The target is a DUF2249 domain-containing protein from Pseudomonadota.

Target sequence: MSQERVLDVRGLEPPEPLERVLDAVATLQPGERVRMIHHREPCLLYPLLSKRGFNHLAEAKSEDHHEILIWRKGDAAAAPYGLQE

Starting minibinder: SKLSGKKISLEEAKKIIEKYAKKGPKGLKKGLRIIFSNIAKYSSNPEVKYAARIGIFLLGKSIEDAKIAAKFILKKEFGSSDAEALVKLLDELQ

Folding the sequences together gives this model.
């Protein structure tokens, strides 16, 4: 059903986390989402994703461990449980 | 880069944008680079410094993305209410 692609960018310097996540989401297939693992919350990413037609859900796991789920708007199969579009 | 060793003020950022935007789209790009470079170096907010580094990168890739970054950075650095007029100016310069 849904498939999750993990992208761990912790420890990378800007702009590499941004480059990698934008590349990853551009290739998302129906029913897929990206789980981006980052050492800080990448708040500037969110309007860039929205412009490109993506939803996000930020999960703070700890001070230096953030996970951001990213999926195409309108792709209900890719959305996390309880976040139907 | 015209880094002066001091943190840019909202009024200075406004003057830079107004001055350089009159020179066309390439002018706006130059003005934003001056602002981002200063903020990346002197802002007291780590999130905003990080965003400014992203903004500099985006200036080389997409002026539209760089303007999105500028609006985010200006709101965070100066406060959404105080930055509102400058953010609206950036939207109109397209």
């Amino acid at each position: 059903m849904s498939q999750e692609r993990v992208l761990d960018v912790r420890g990378l310097e800007p702009p590499e986390p941004l480059e990698r996540v934008l590349d990853a989401v551009a290739t998302l297939q129906p029913g897929e989402r990206v789980r981006m693992i980052h050492h800080r919350e990448p708040c500037l990413l969110y309007p860039l994703l929205s412009k490109r037609g993506f939803n996000h859900l930020a999960e703070a796991k700890s001070e230096d461990h953030h996970e951001i789920l990213i999926w195409r708007k309108g792709d209900a199969a890719a959305a996390p449980y309880g976040l139907q579009e | 880069s015209k880094l002066s060793g001091k943190k840019i003020s909202l009024e200075e950022a406004k003057k830079i944008i107004e001055k350089y935007a009159k020179k066309g789209p390439k002018g706006l790009k130059k003005g934003l680079r001056i602002i981002f470079s200063n903020i990346a170096k002197y802002s007291s907010n780590p999130e905003v410094k990080y965003a400014a580094r992203i903004g500099i990168f985006l200036l080389g890739k997409s002026i539209e993305d760089a303007k999105i970054a500028a609006k985010f950075i200006l709101k965070k650095e100066f406060g959404s209410s105080d930055a509102e007029a400058l953010v609206k100016l950036l939207d109109e310069l397209q």

All structures and binding effects here come from computation rather than measurement.

## Design 1: L58→F and A69→R

The binder's L58, in helix 3, rested against target L18, and its A69, in helix 4, against target L44. What L58→F and A69→R did to predicted binding was weaken it severely. No reliable bound arrangement emerged. A long, charged arginine may not fit where alanine met a leucine, but the pair could not be separated here.

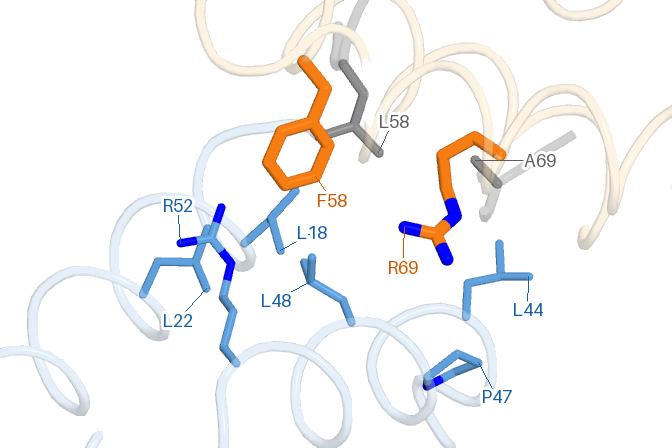
L58→F and A69→R near target L18, L44 and L48, with old side chains gray, new ones orange and target residues blue. The close-ups each come from a single predicted structure, whose polar contacts are dashed; a bond that most other predictions lack is treated as absent in the text.

## Design 2: D65→Y

D65, in binder helix 4, touched target L48 and formed salt bridges with target K51 and R52. With D65→Y, the binder was predicted to bind far less avidly. Tyrosine reached the same residues and binder L58 picked up target L48, but the salt bridges were gone. Packing apparently could not replace charge pairing.

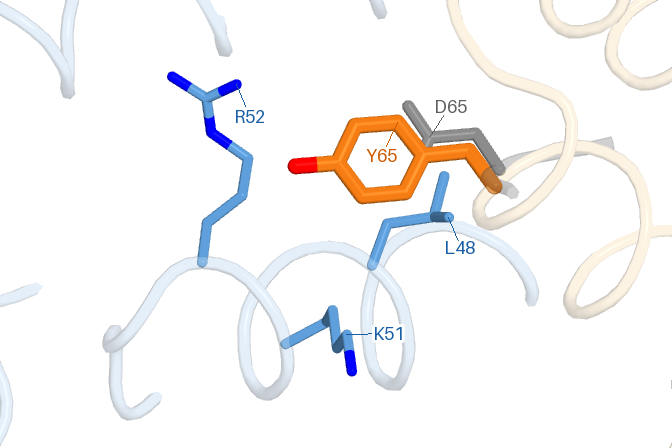
D65→Y beside target L48, K51 and R52.

## Design 3: D65→N and F72→E

This design removed the charge facing target K51 and R52 and replaced binder F72, which lay on target C43 and L44. After D65→N and F72→E, the binder was expected to bind much more loosely, and the complex could not be modelled with confidence. Losing salt bridges and putting a carboxylate on a nonpolar patch could each have contributed.

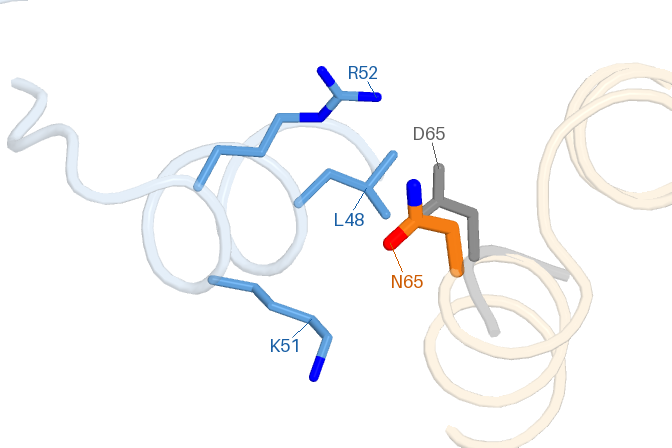
D65→N beside target L48, K51 and R52.

## Design 4: S44→K

The binder's S44 sat in a loop with no lasting target contact. S44→K, compared with the running best, was predicted to preserve affinity. Lysine stayed clear of the target too, which probably explains the tolerance. Binder Y50 lost its hydrogen bond to target H38 at no evident cost.

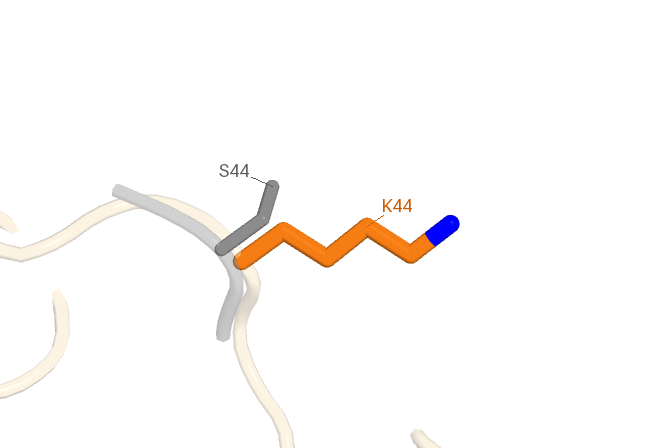
S44→K, with no target residue close enough to draw.

## Design 5: Y50→W

Y50, in binder helix 3, lay against target P14 and R40 and hydrogen-bonded to target H38. What Y50→W did to computed binding was leave it about as it was. Tryptophan gave up the hydrogen bond and spread over target E13, P14, H38, H39 and R40, perhaps an even trade. The starting design remained the running best.

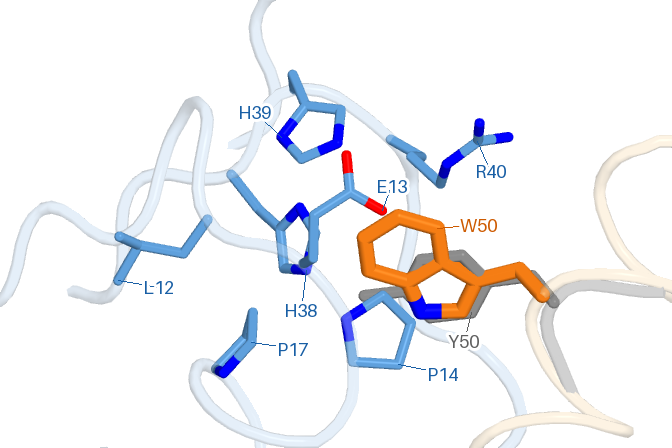
Y50→W among target E13, P14, H38, H39 and R40.

## Design 6: L58→F

Here binder L58, which touched target L18, changed alone. With L58→F, the modelled binder bound much as before, and the mutation was not kept. Phenylalanine held target L18 and reached L48, so there seemed to be room for a ring. That pointed to A69→R, alone or in combination, as the trouble in design 1.

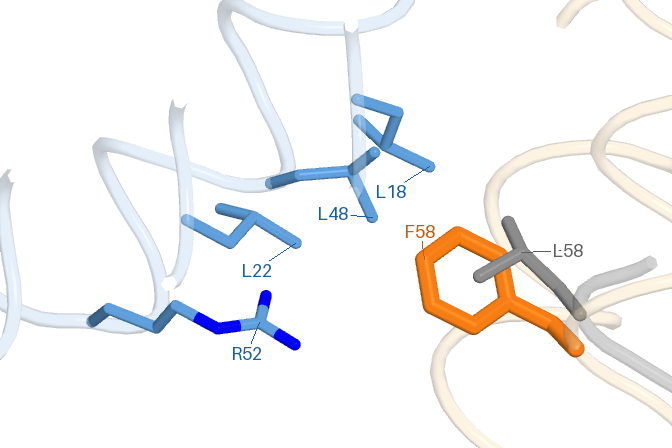
L58→F beside target L18 and L48.

## Design 7: P46→E and Y50→W

In binder helix 3, P46 only grazed target R40, while Y50 contacted target P14, H38 and R40. After P46→E and Y50→W, the binder was predicted to bind tighter, and this became the running best. W50 covered the same patch as in design 5, plus target P17, while E46 still hardly reached R40. Since tryptophan alone had been neutral, the gain seemed to need the change at 46, by itself or with W50. Replacing proline may have let the helix settle differently.

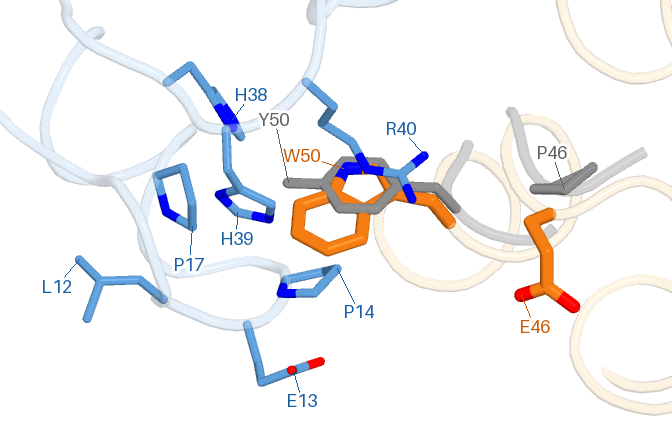
P46→E and Y50→W near target P14, P17, H38, H39 and R40.

## Design 8: D65→L

Leucine matches the shape of binder D65 but lacks the charge that paired with target K51 and R52. D65→L, compared with the running best, was predicted to reduce affinity sharply. It touched target L48, K51 and R52, and nearby binder residues added packing, yet the salt bridges were lost. As with tyrosine, the missing charge was the likely cause.

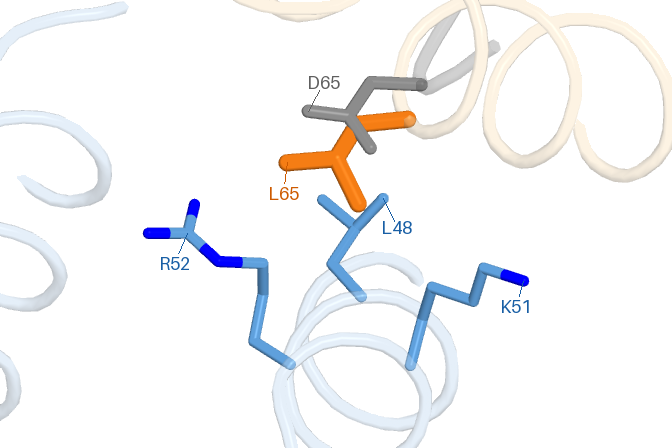
D65→L beside target L48, K51 and R52.

## Design 9: I54→D

I54, in binder helix 3, leaned on target L44. What I54→D did to predicted binding was strengthen it, and the mutation joined E46 and W50 in the running best. Aspartate touched target L18 instead, and binder R53 gained a hydrogen bond to the backbone of target P14. Binder W50 let go of target E13, and binder F57 of target L18. The helix may have reseated slightly, but these contacts do not really explain why an acid did well beside leucines.

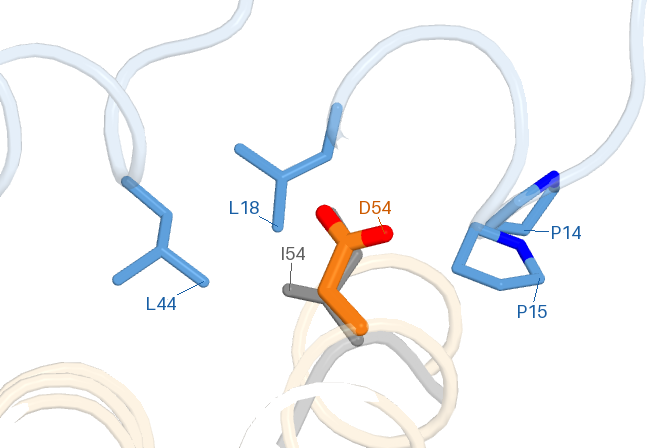
I54→D among target P14, P15, L18 and L44.

## Design 10: F72→V

The ring of binder F72 covered target C43 and L44. With F72→V, the binder was expected to bind less avidly. Valine kept L44 but lost C43, and binder W50 slipped off target P17. Although nonpolar, valine was probably too short to cover the patch.

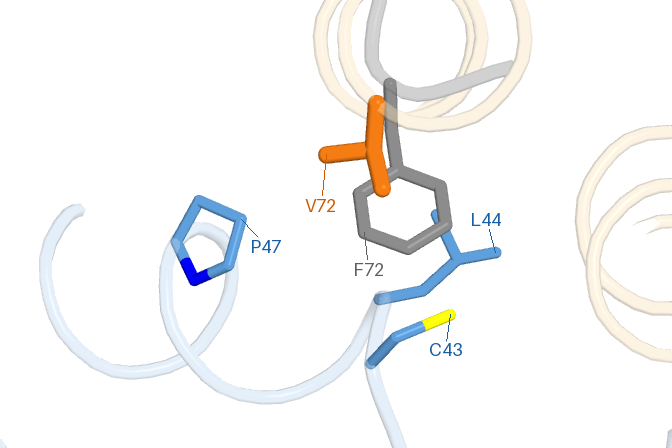
F72→V near target C43, L44 and P47.

## Design 11: E46→K

This mutation reversed the charge of binder E46, at the fringe of target R40. After E46→K, the binder was expected to bind as before, and E46 stayed. Lysine made no stable contact, and binder W50 lost target P17, H38 and H39, while binder D54 gained target L44. Attraction to R40 was therefore an unlikely explanation for design 7; removing proline fitted both results better.

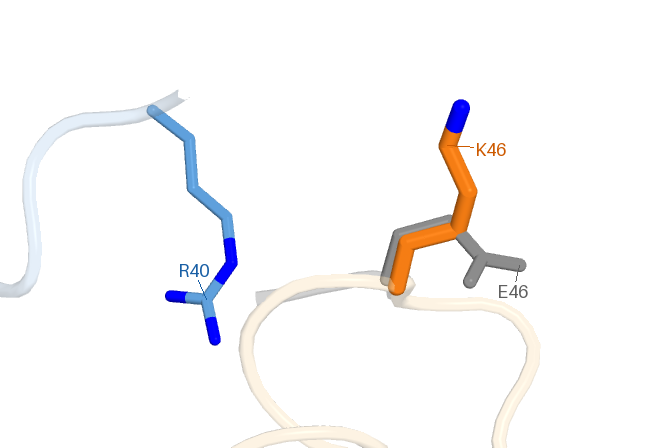
E46→K near target R40.

## Design 12: L58→Y and F72→Y

Binder L58 contacted target L18, and binder F72 contacted target C43 and L44. L58→Y with F72→Y, compared with the running best, was predicted to reduce affinity greatly. Both tyrosines kept those partners and Y58 added target L48, while binder R53 lost its backbone hydrogen bond. Burying hydroxyls against nonpolar surface may have been costly, though neither mutation could be singled out.

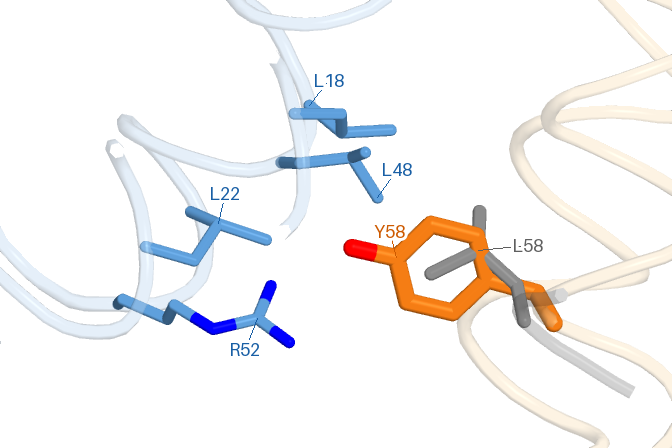
L58→Y beside target L18 and L48.

## Design 13: R53→A

R53, in binder helix 3, formed a salt bridge with target E13 and both touched and hydrogen-bonded to target P14. What R53→A did to modelled binding was leave it essentially unchanged. Alanine kept only the packing on P14, and binder F57 regained target L18. The polar contacts seemed dispensable, so that hydrogen bond probably did not account for design 9.

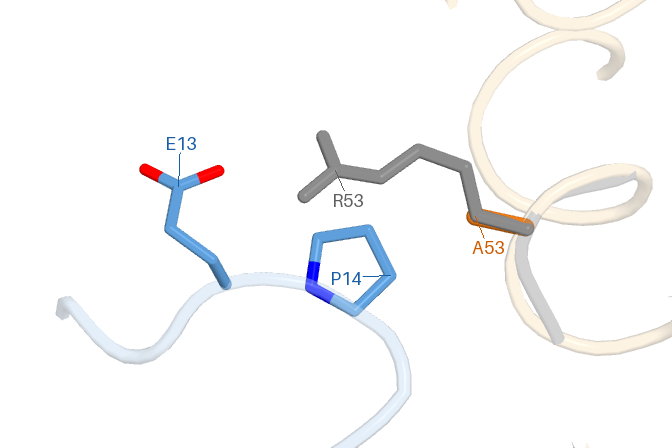
R53→A beside target E13 and P14.

## Design 14: D65→E

This mutation lengthened binder D65, the partner of target K51 and R52, while keeping its charge. With D65→E, the binder was predicted to bind about as avidly as before, and D65 stayed. Glutamate retained the salt bridge to target R52 and simply lay against L48 and K51. Given the uncharged replacements, charge appeared to matter more than length.

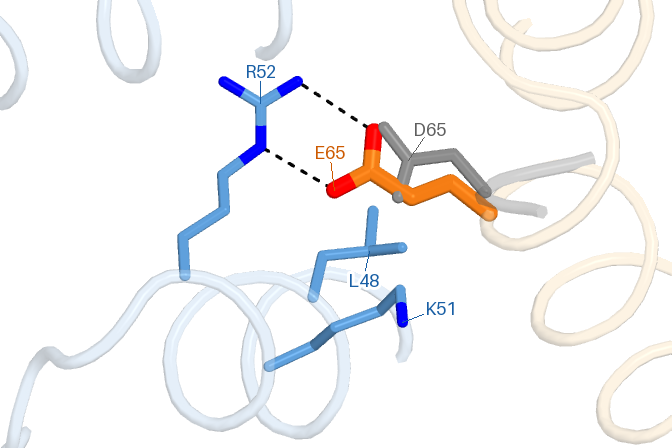
D65→E beside target L48, K51 and R52.

## Design 15: R53→Q

Glutamine replaced binder R53, which engaged target E13 and P14. After R53→Q, the binder was expected to hold on as before. Like alanine, glutamine only touched P14, while binder W50 regained target E13. The arginine's salt bridge again seemed to add little, perhaps because water competed for it.

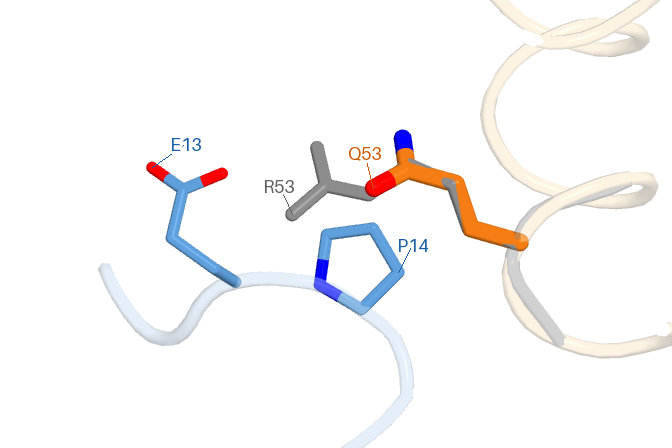
R53→Q beside target E13 and P14.

## Design 16: S62→N

The binder's loop residue S62 just brushed target K51. S62→N, compared with the running best, was predicted to preserve affinity, and was not carried forward. Asparagine hydrogen-bonded to K51, but such a bond to a flexible lysine probably gained little over contact with water.

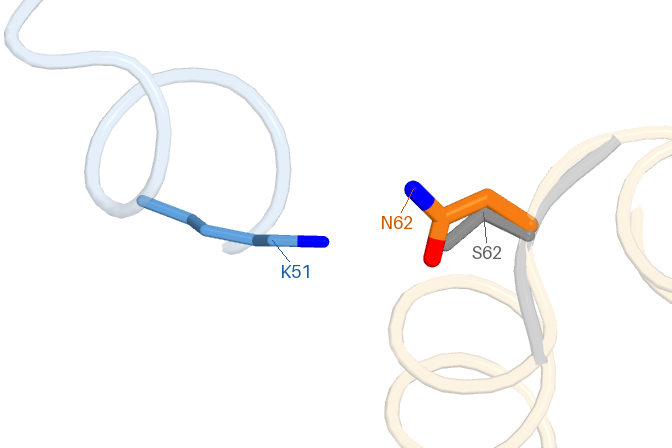
S62→N beside target K51.

## Design 17: F57→I and E64→K

F57, in binder helix 3, rested on target P15 and E19, and E64, in helix 4, scarcely touched target K51. What F57→I and E64→K did to predicted binding was weaken it. Both positions kept their partners, and binder A51 reached target L44, so the contacts gave no clear explanation. Losing the ring or placing a positive charge near K51 could have been responsible.

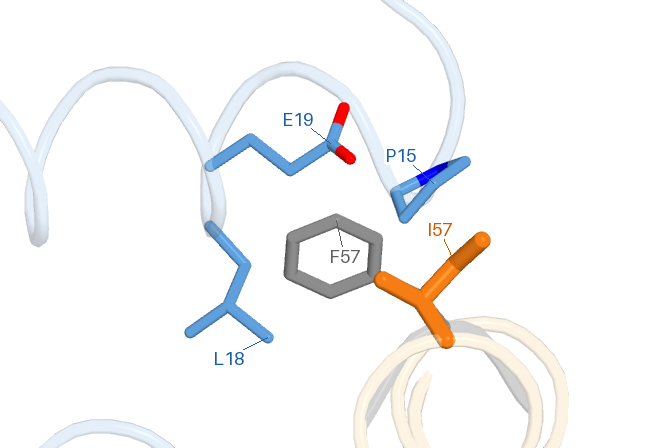
F57→I near target P15, L18 and E19.

## Design 18: G55→A

G55, in binder helix 3, had no persistent target contact. With G55→A, the computed binding stayed about the same. Alanine generally suits helices better, but it too stayed off the target. A new salt bridge between binder E64 and target K51 brought no evident benefit.

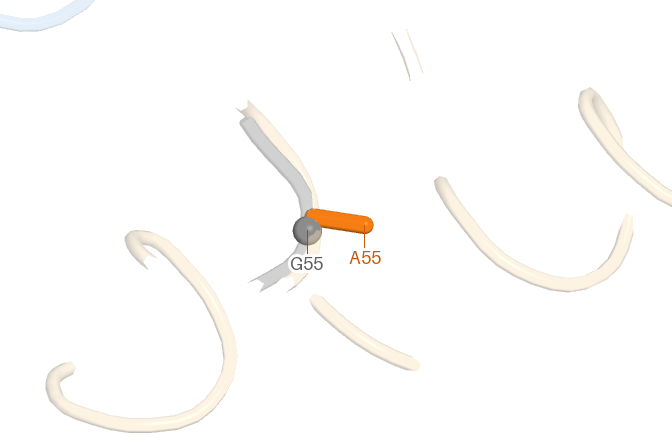
G55→A, with no target residue near enough to show.

## Design 19: F72→H

A smaller, more polar ring replaced binder F72 against target C43 and L44. After F72→H, the binder was predicted to bind more loosely. Histidine touched both residues, and binder F57 regained target L18. Taken with valine, this suggested that the patch needs both bulk and nonpolar character.

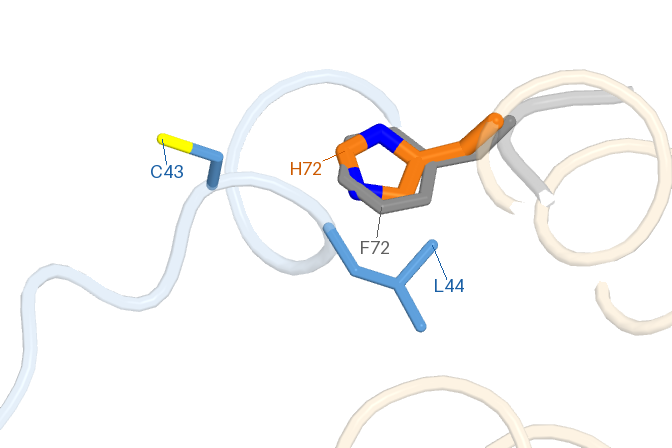
F72→H beside target C43 and L44.

## What the target wants

The best binder overall was design 9, carrying P46→E, Y50→W and I54→D. It had a confidently modelled interface and was predicted to bind far better than the start.

Final sequence: SKLSGKKISLEEAKKIIEKYAKKGPKGLKKGLRIIFSNIAKYSSNEEVKWAARDGIFLLGKSIEDAKIAAKFILKKEFGSSDAEALVKLLDELQ

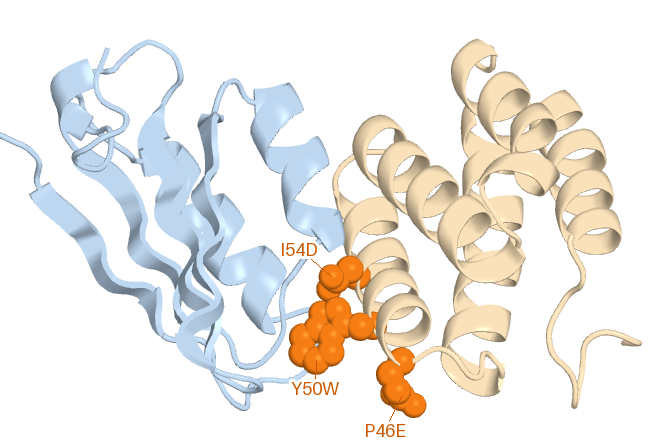
The final complex, with the target pale blue, the binder pale orange and the mutated side chains as orange spheres.

The predictions most clearly favored two features of binder helix 4: an acid at 65, either aspartate or glutamate, facing target K51 and R52, and phenylalanine at 72 over target C43 and L44. Binder I68 lay on target P47 and L48 but was never varied, and A69, against target L44, probably needs to stay small.

In binder helix 3, they favored tryptophan at 50, across target P14, P17 and H38 to R40, when paired with a replacement for proline at 46. They preferred aspartate to isoleucine at 54, for unclear reasons, and accepted leucine or phenylalanine at 58 against target L18. Binder F57, on target P15 and E19, seemed safest left alone, although it was never changed singly. Binder positions 44, 53, 55 and 62 tolerated the substitutions tried.

The predictions argued against removing the charge at 65, against smaller or more polar residues at 72 and, less directly, against arginine at 69 or tyrosines at both 58 and 72. Extra contacts alone were a poor guide, as added packing and peripheral polar bonds repeatedly left predicted affinity no better.